# Designing a minibinder for a smelt galectin-1-like protein

The target is a galectin-1-like protein from Osmeridae, possibly a single domain of it.

Target sequence: MELDINNLDLAVGQQLTVYGKIPDDGKRFGIFLGCDPKNFAVHFNPRWDDPQDGTTIVVNSMTNSVWEHEIREANTLQRGSYVTIVIALESKTLFKIKLPSGHTIPFPNRKSMDIDYIRIKGAFQLKSFKMGEMVVESRMQVDATLKDDH

Starting binder sequence: MSEERRHRIRVPVYDPDGEPLITLEVERRTTRASARTLLNDLRDALANYLDDDVTIEATLEEVE

In silico complex, binder last:
Amino acid sequence: MELDINNLDLAVGQQLTVYGKIPDDGKRFGIFLGCDPKNFAVHFNPRWDDPQDGTTIVVNSMTNSVWEHEIREANTLQRGSYVTIVIALESKTLFKIKLPSGHTIPFPNRKSMDIDYIRIKGAFQLKSFKMGEMVVESRMQVDATLKDDH
Amino acid sequence: MSEERRHRIRVPVYDPDGEPLITLEVERRTTRASARTLLNDLRDALANYLDDDVTIEATLEEVE
Repeated sequence: MELDINNLDLAVGQQLTVYGKIPDDGKRFGIFLGCDPKNFAVHFNPRWDDPQDGTTIVVNSMTNSVWEHEIREANTLQRGSYVTIVIALESKTLFKIKLPSGHTIPFPNRKSMDIDYIRIKGAFQLKSFKMGEMVVESRMQVDATLKDDH
Repeated sequence: MSEERRHRIRVPVYDPDGEPLITLEVERRTTRASARTLLNDLRDALANYLDDDVTIEATLEEVE
């Protein structure tokens, strides 16, 4: 079973915040961002105990039903836990995917397609989904400047 | 043509016991007509995703 949302129109400077529970026995889930079911700018795909890939996060894109080059990261997401995943379109050419650990995966926006379509599929029990403006790093830099005490 | 304003669309879903199950929220600068279309698309997506014993509510609010 999958959640498919149209007409979201994610723009530069915006982010998606996806919160949910990973089932104890989950093998994989996917968050897909694109313009339709055959074209994804981002496929965020954690896997556990995969026969080929083990326990890995795979991030890719798809153009005209053809998968492109995978980027792979360590999968520190814990099955049985609630997780928050933030996917931001930080610039015309760059996504940032923030994991609960605080680790951020940079991922290129390869084709600059319109991001109107989102799919959430697999071993993921969605609890909330939010689209809005990115949390601005400039606030954090101002705080760091004010804390320049040694 | 219609004027673009910032809208907040909120679609909370409750289980049969009235407890919160899922919430979708989108904040966007757009026309009221386009915001209403997205609201309906979100409700339809949840109705297709969930069992038929949930309660899906929706609000559309201008936030400026």

All structures and binding effects here are computed predictions, not experimental observations.

## I22→L/T30→R

Does I22→L/T30→R make a better binder than the starting design, our first template?

Prediction: Yes, it binds better.

Both substitutions lie in the binder's second strand. L22 keeps isoleucine's contact with target K127 but leaves L126. Where T30 made no lasting contact, R30 hydrogen-bonds to the backbone of target N7 and L8, taking over from binder R28. Binder R6 also gains a salt bridge to target E133. Arginine's reach may help, though neither substitution is tested alone. This mutant becomes the template.

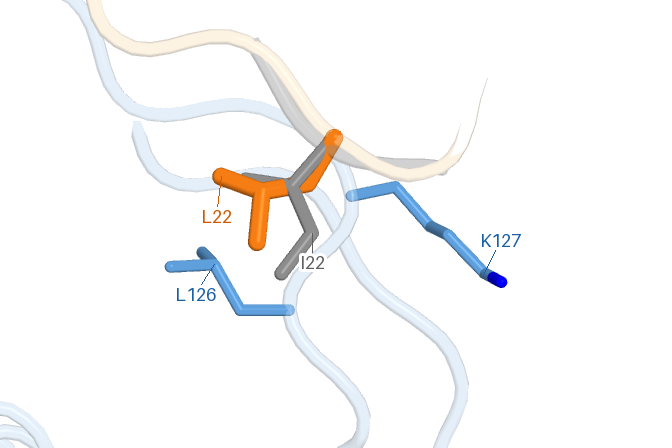
I22→L beside target L126 and K127, with the old side chain gray, the new one orange and target residues blue. Each close-up shows one of several predicted models, with close polar atoms joined by dashes; the description keeps to bonds found in a majority of the models.

## E27→A/L38→F/A45→L

Does E27→A/L38→F/A45→L help or harm binding?

Prediction: It harms binding greatly.

A27 keeps the strand's backbone bonds. In the binder's helix, F38 trades target L8 for I5, and L45 adds target L3 to alanine's contact with I5. Binder R28 loses its salt bridge to target D9. The larger helix residues may crowd the interface.

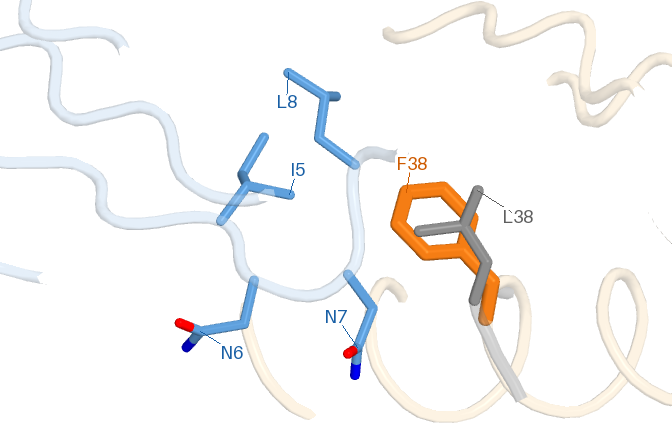
L38→F near target I5, N6, N7 and L8.

## L24→D/L38→W

Could L24→D/L38→W give a tighter hold on the target?

Prediction: No, a far looser hold.

D24, in the second strand, still meets target F129, but puts a charge against an aromatic ring, which is probably costly. W38 hydrogen-bonds to the backbone of target N6 and N7 while giving up leucine's contact with L8.

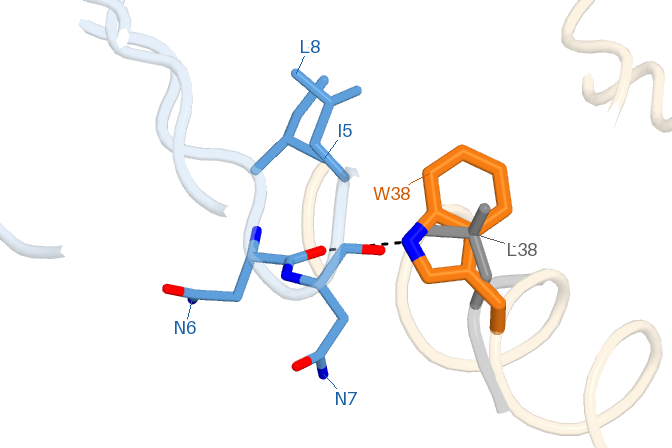
L38→W near target I5, N6, N7 and L8.

## L22→F/L42→M

What is the likely effect of L22→F/L42→M?

Prediction: Likely a large loss in binding.

F22 still rests against target K127, and helix residue M42 against target I5. However, binder T23 loses its backbone bond to K127, suggesting that the pairing between binder and target strands frays.

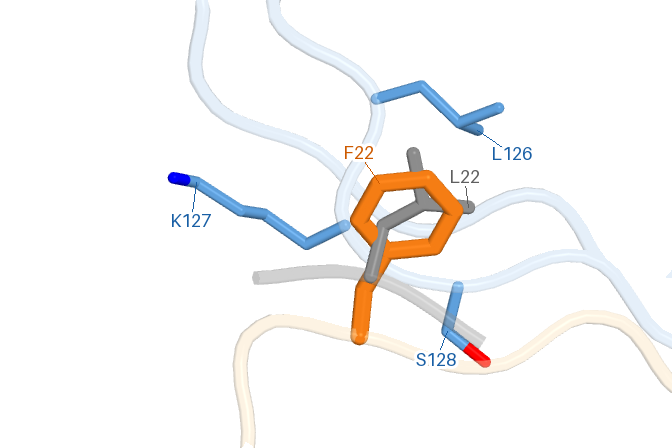
L22→F beside target L126, K127 and S128.

## L21→I/L22→D

Say we introduce L21→I/L22→D: gain, loss or no real change?

Prediction: A large loss.

In the template, L21 only grazes target L126 and K127, while L22 lies against K127. The mutant cannot be placed reliably, so its contacts are unknown. Aspartate's poor fit to strands may contribute.

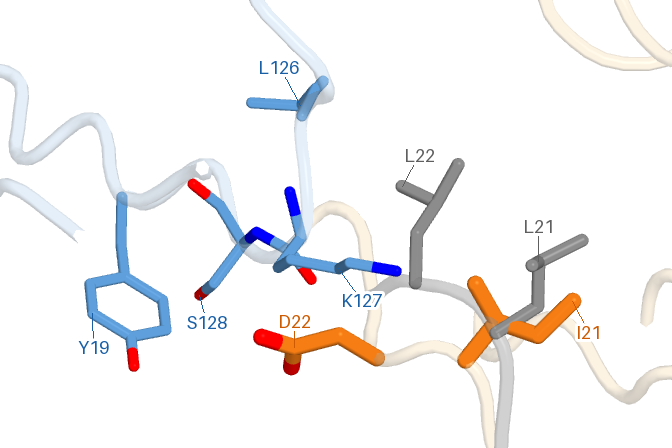
L21→I/L22→D laid onto the template's pose, near target Y19, L126, K127 and S128.

## T23→I/L38→Y/L42→Y

Is the binder worse after T23→I/L38→Y/L42→Y?

Prediction: Yes, it binds far worse.

I23 preserves threonine's backbone bonds and adds contact with target S128. Y38 loses target L8, while Y42 keeps I5 and bonds to the backbone of N7, a bond that binder R30 loses. Two tyrosines may be too bulky for this helix face.

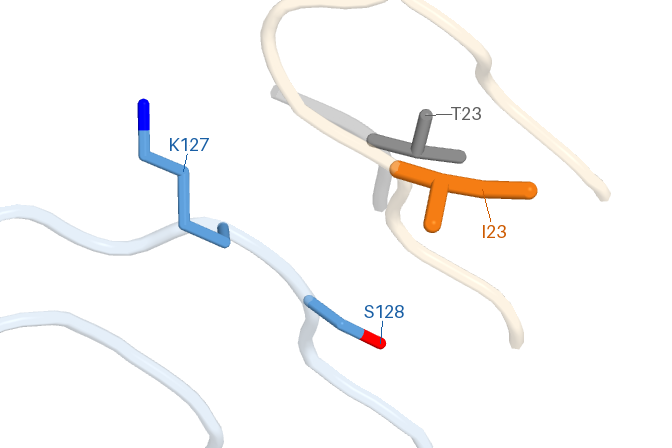
T23→I beside target K127 and S128.

## L24→F/E25→K

Does L24→F/E25→K improve on the template?

Prediction: No, they are on par.

F24 reaches target I5 as well as F129. K25 keeps the backbone bonds to target F129 and M131 and leans against K130. Losses elsewhere, including binder R6's salt bridge, may offset these additions. The template stays.

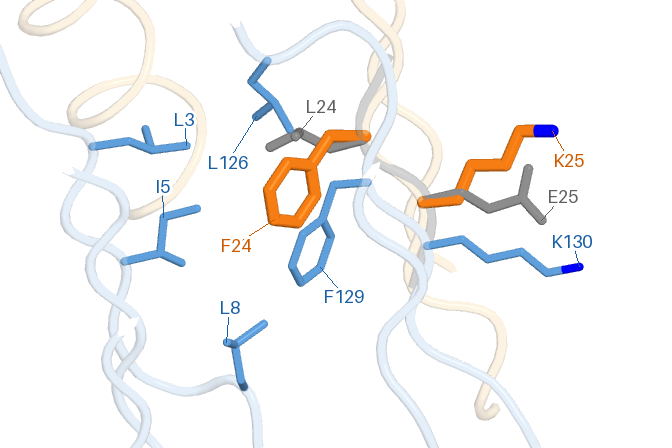
L24→F/E25→K among target L3, I5, F129 and K130.

## R30→I/L38→E/A45→L

Is L38→E, together with R30→I and A45→L, a help or a harm?

Prediction: A large harm.

Isoleucine's side chain cannot donate hydrogen bonds, and I30 loses arginine's links to the backbone of target N7 and L8. Charged E38 only brushes L8, while L45 meets target I5 just as alanine did. Together, the changes probably loosen the grip on the target's N7–L8 loop.

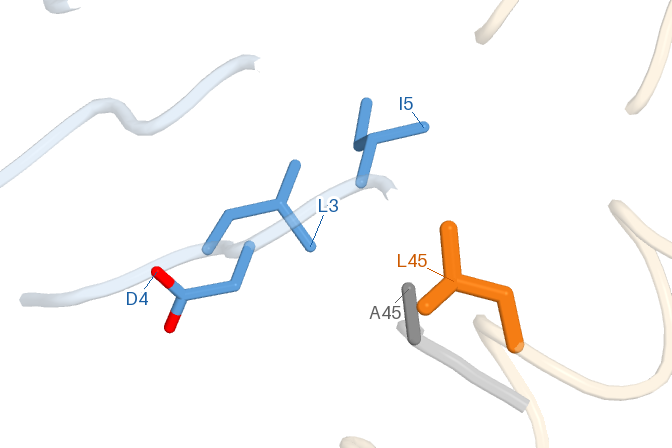
A45→L beside target L3, D4 and I5.

## R6→I/L38→P/L46→F

Might R6→I/L38→P/L46→F tighten the hold?

Prediction: No, it loosens greatly.

No dependable pose emerges. Isoleucine cannot reproduce the salt bridge from first-strand R6 to target E133, and proline probably disrupts the helix where L38 met target N7 and L8. Binder L46 had only skimmed target L3.

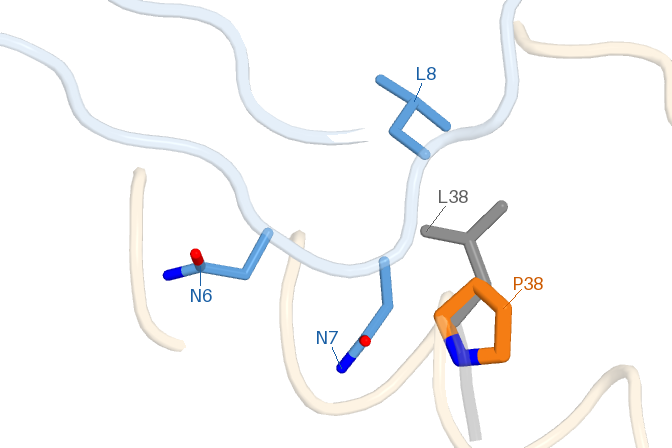
L38→P near target N6, N7 and L8.

## L22→E/T23→N

What should we expect from L22→E/T23→N?

Prediction: Likely a large loss in binding.

E22 shifts from target K127 to L126, forming no salt bridge with the lysine. N23 retains both backbone bonds, but asparagine generally suits strands less well than threonine. Binder E27 also loses its bond to target Q14.

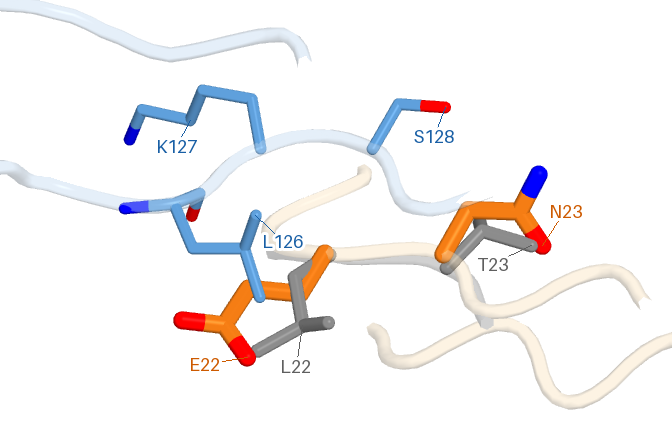
L22→E/T23→N beside target L126, K127 and S128.

## L24→R/D41→S

Suppose we make L24→R/D41→S: does binding rise, fall or hold?

Prediction: It falls steeply.

The mutant's position on the target is uncertain. Arginine replaces the leucine against target F129, and, as with aspartate, a charge probably suits that oily patch poorly. Serine may be too short to keep helix residue D41's hydrogen bond to target N7.

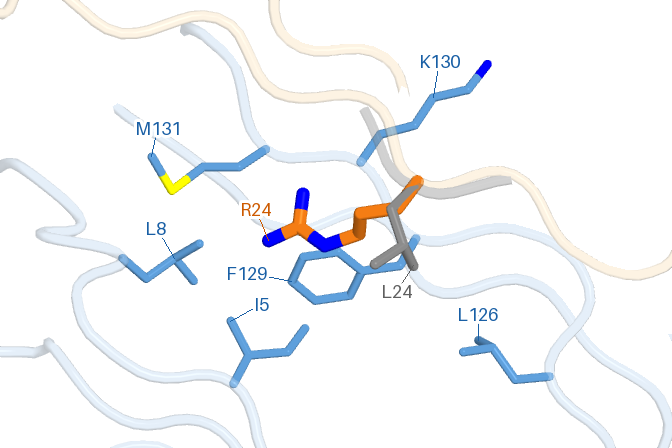
L24→R laid onto the template's pose, near target I5, L8, F129 and M131.

## D41→Q/L46→F

Does D41→Q/L46→F leave the binder worse than the template?

Prediction: Yes, much worse.

Q41 loses aspartate's hydrogen bond to target N7 and hardly reaches N6 or N7. F46 sits more firmly against target L3 than leucine did, but binder V26 loses target M131 and binder R6 its salt bridge. Added bulk may shift the helix.

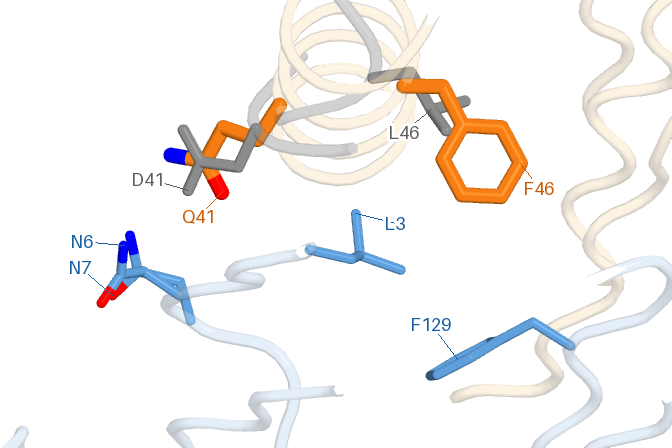
D41→Q/L46→F near target L3, N6, N7 and F129.

## L21→G/V26→E/L42→V

Is L21→G/V26→E/L42→V the better binder, compared with the template?

Prediction: No, it is far poorer.

The modelled pose is unreliable, but general chemistry suggests causes. Glycine makes the strand floppier, glutamate puts a charge where V26 nestled against target L8 and M131, and valine shortens the side chain facing target I5.

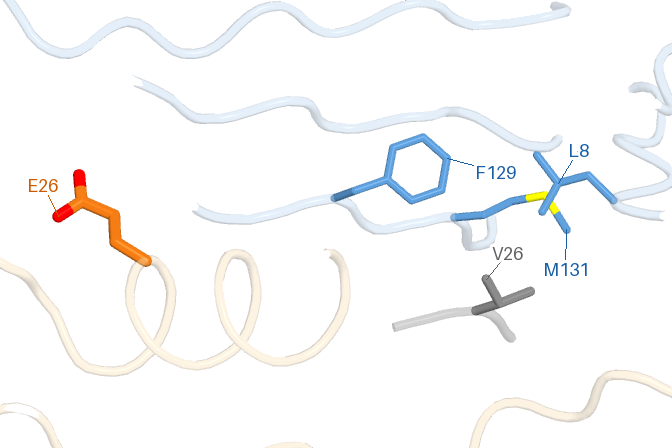
V26→E laid onto the template's pose, near target L8, F129 and M131.

## E25→D/L42→E

Will E25→D/L42→E help or hurt?

Prediction: It hurts binding.

D25 keeps the backbone bonds, and E42 still touches target I5, though its charge is probably a poorer partner for isoleucine than leucine was. Binder R6 and E27 lose their links to target E133 and Q14, respectively.

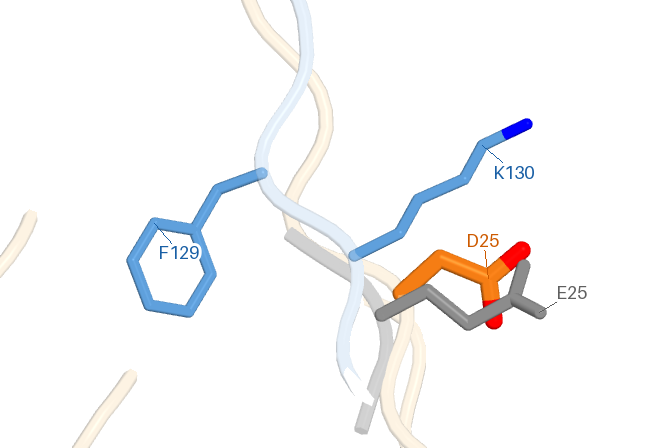
E25→D beside target F129 and K130.

## L21→M/L38→M

Could L21→M/L38→M strengthen the grip?

Prediction: No, the grip weakens.

M21 remains as peripheral as leucine was. M38 keeps target L8 but loses N7, and binder R30 drops its bond to L8's backbone. Leucine's branched shape may matter at position 38, beyond its hydrophobicity.

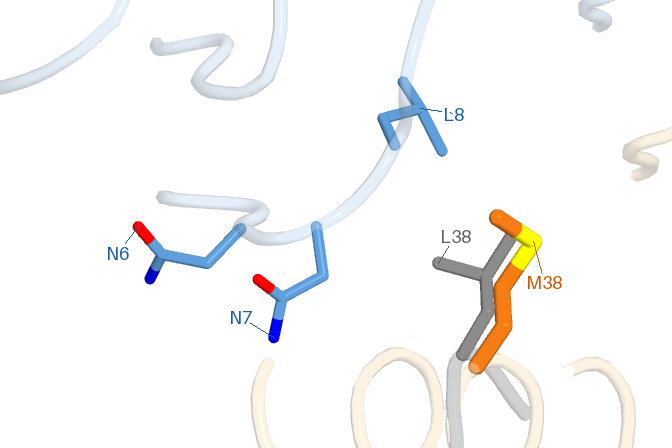
L38→M near target N6, N7 and L8.

## L24→M/E25→Q/D51→P

What does L24→M/E25→Q/D51→P probably do?

Prediction: Likely a gain in binding.

Where L24 touched only target F129, M24 spans L3, I5 and F129. Q25 preserves the backbone bonds, and loop position 51 has no lasting target contact before or after. Flexible methionine plausibly fills the hydrophobic patch better, though the other substitutions may contribute. This mutant becomes the template.

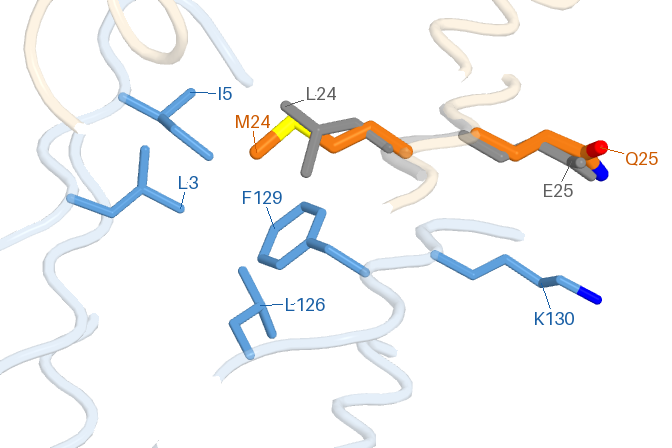
L24→M/E25→Q among target L3, I5, F129 and K130.

## M1→D/E61→K

Say we add M1→D/E61→K: gain, loss or no real change?

Prediction: No real change.

Neither the binder's first residue nor position 61 in its third strand engages the target, before or after, which probably explains why the charge changes are tolerated. The template stays.

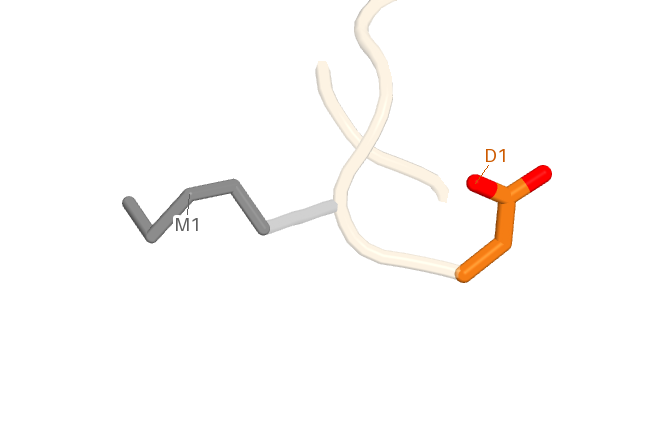
M1→D, with the old binder laid onto the new pose and no target residue close enough to draw.

## D41→Y/L42→M/Y49→H

Is the binder poorer after D41→Y/L42→M/Y49→H?

Prediction: Yes, it binds worse.

Y41 lies against target N6 and N7 but lacks aspartate's hydrogen bond. M42 keeps target I5. At helix position 49, histidine bonds to the backbone of target E2 and keeps L3, but loses tyrosine's contact with target M1. The new bond apparently does not repay the losses.

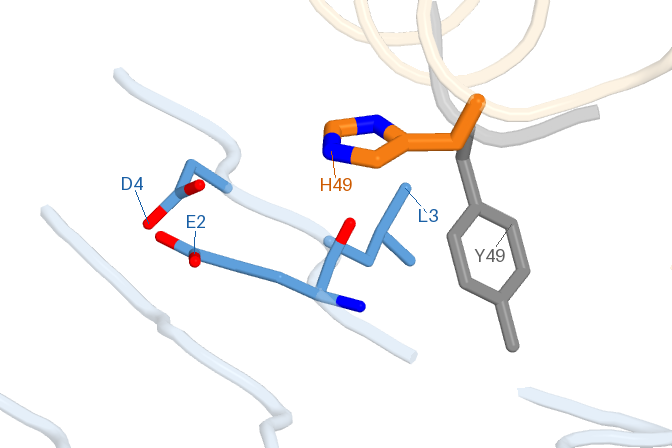
Y49→H beside target E2, L3 and D4, with the old binder laid onto the new pose.

## The resulting design

The best design carries I22→L, L24→M, E25→Q, T30→R and D51→P. It has a confidently modelled interface and is predicted to bind far better than the start.

Final binder sequence: MSEERRHRIRVPVYDPDGEPLLTMQVERRRTRASARTLLNDLRDALANYLPDDVTIEATLEEVE

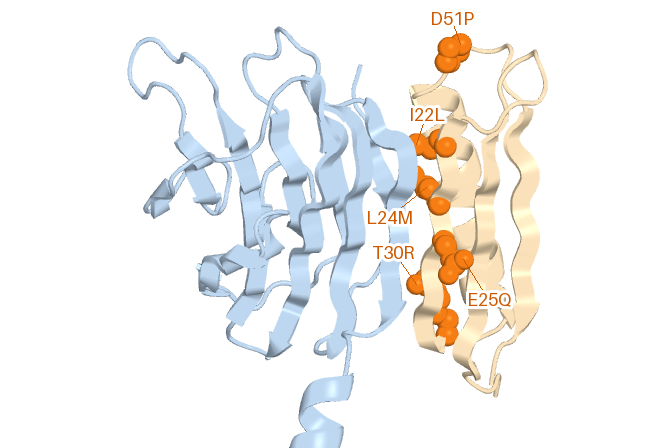
The final complex, with the target pale blue, the binder pale orange and side chains changed from the start as orange spheres.

## What this target wants

Because substitutions always come in groups, preferences at single positions remain inferences.

The predictions favor a binder strand that pairs through the backbones of positions 23, 25 and 27 with target K127, F129 and M131. Between them, they favor hydrophobic side chains: leucine at 22, methionine at 24 against target L3, I5 and F129, and valine at 26 against L8 and M131. Binder arginines supply polar anchors, with R6 reaching target E133, R28 reaching D9 and Q14, and R30 reaching the backbone of N7.

On the binder's helix, the predictions favor keeping L38 against target N7 and L8, D41 bonded to N7, L42 and small A45 against I5, and Y49 over target residues 1 to 3. Every mutant altering one of these is predicted to bind worse. The changes to avoid are charges at binder positions 22, 24, 26, 38 and 42, and added bulk or proline on the helix's binding face.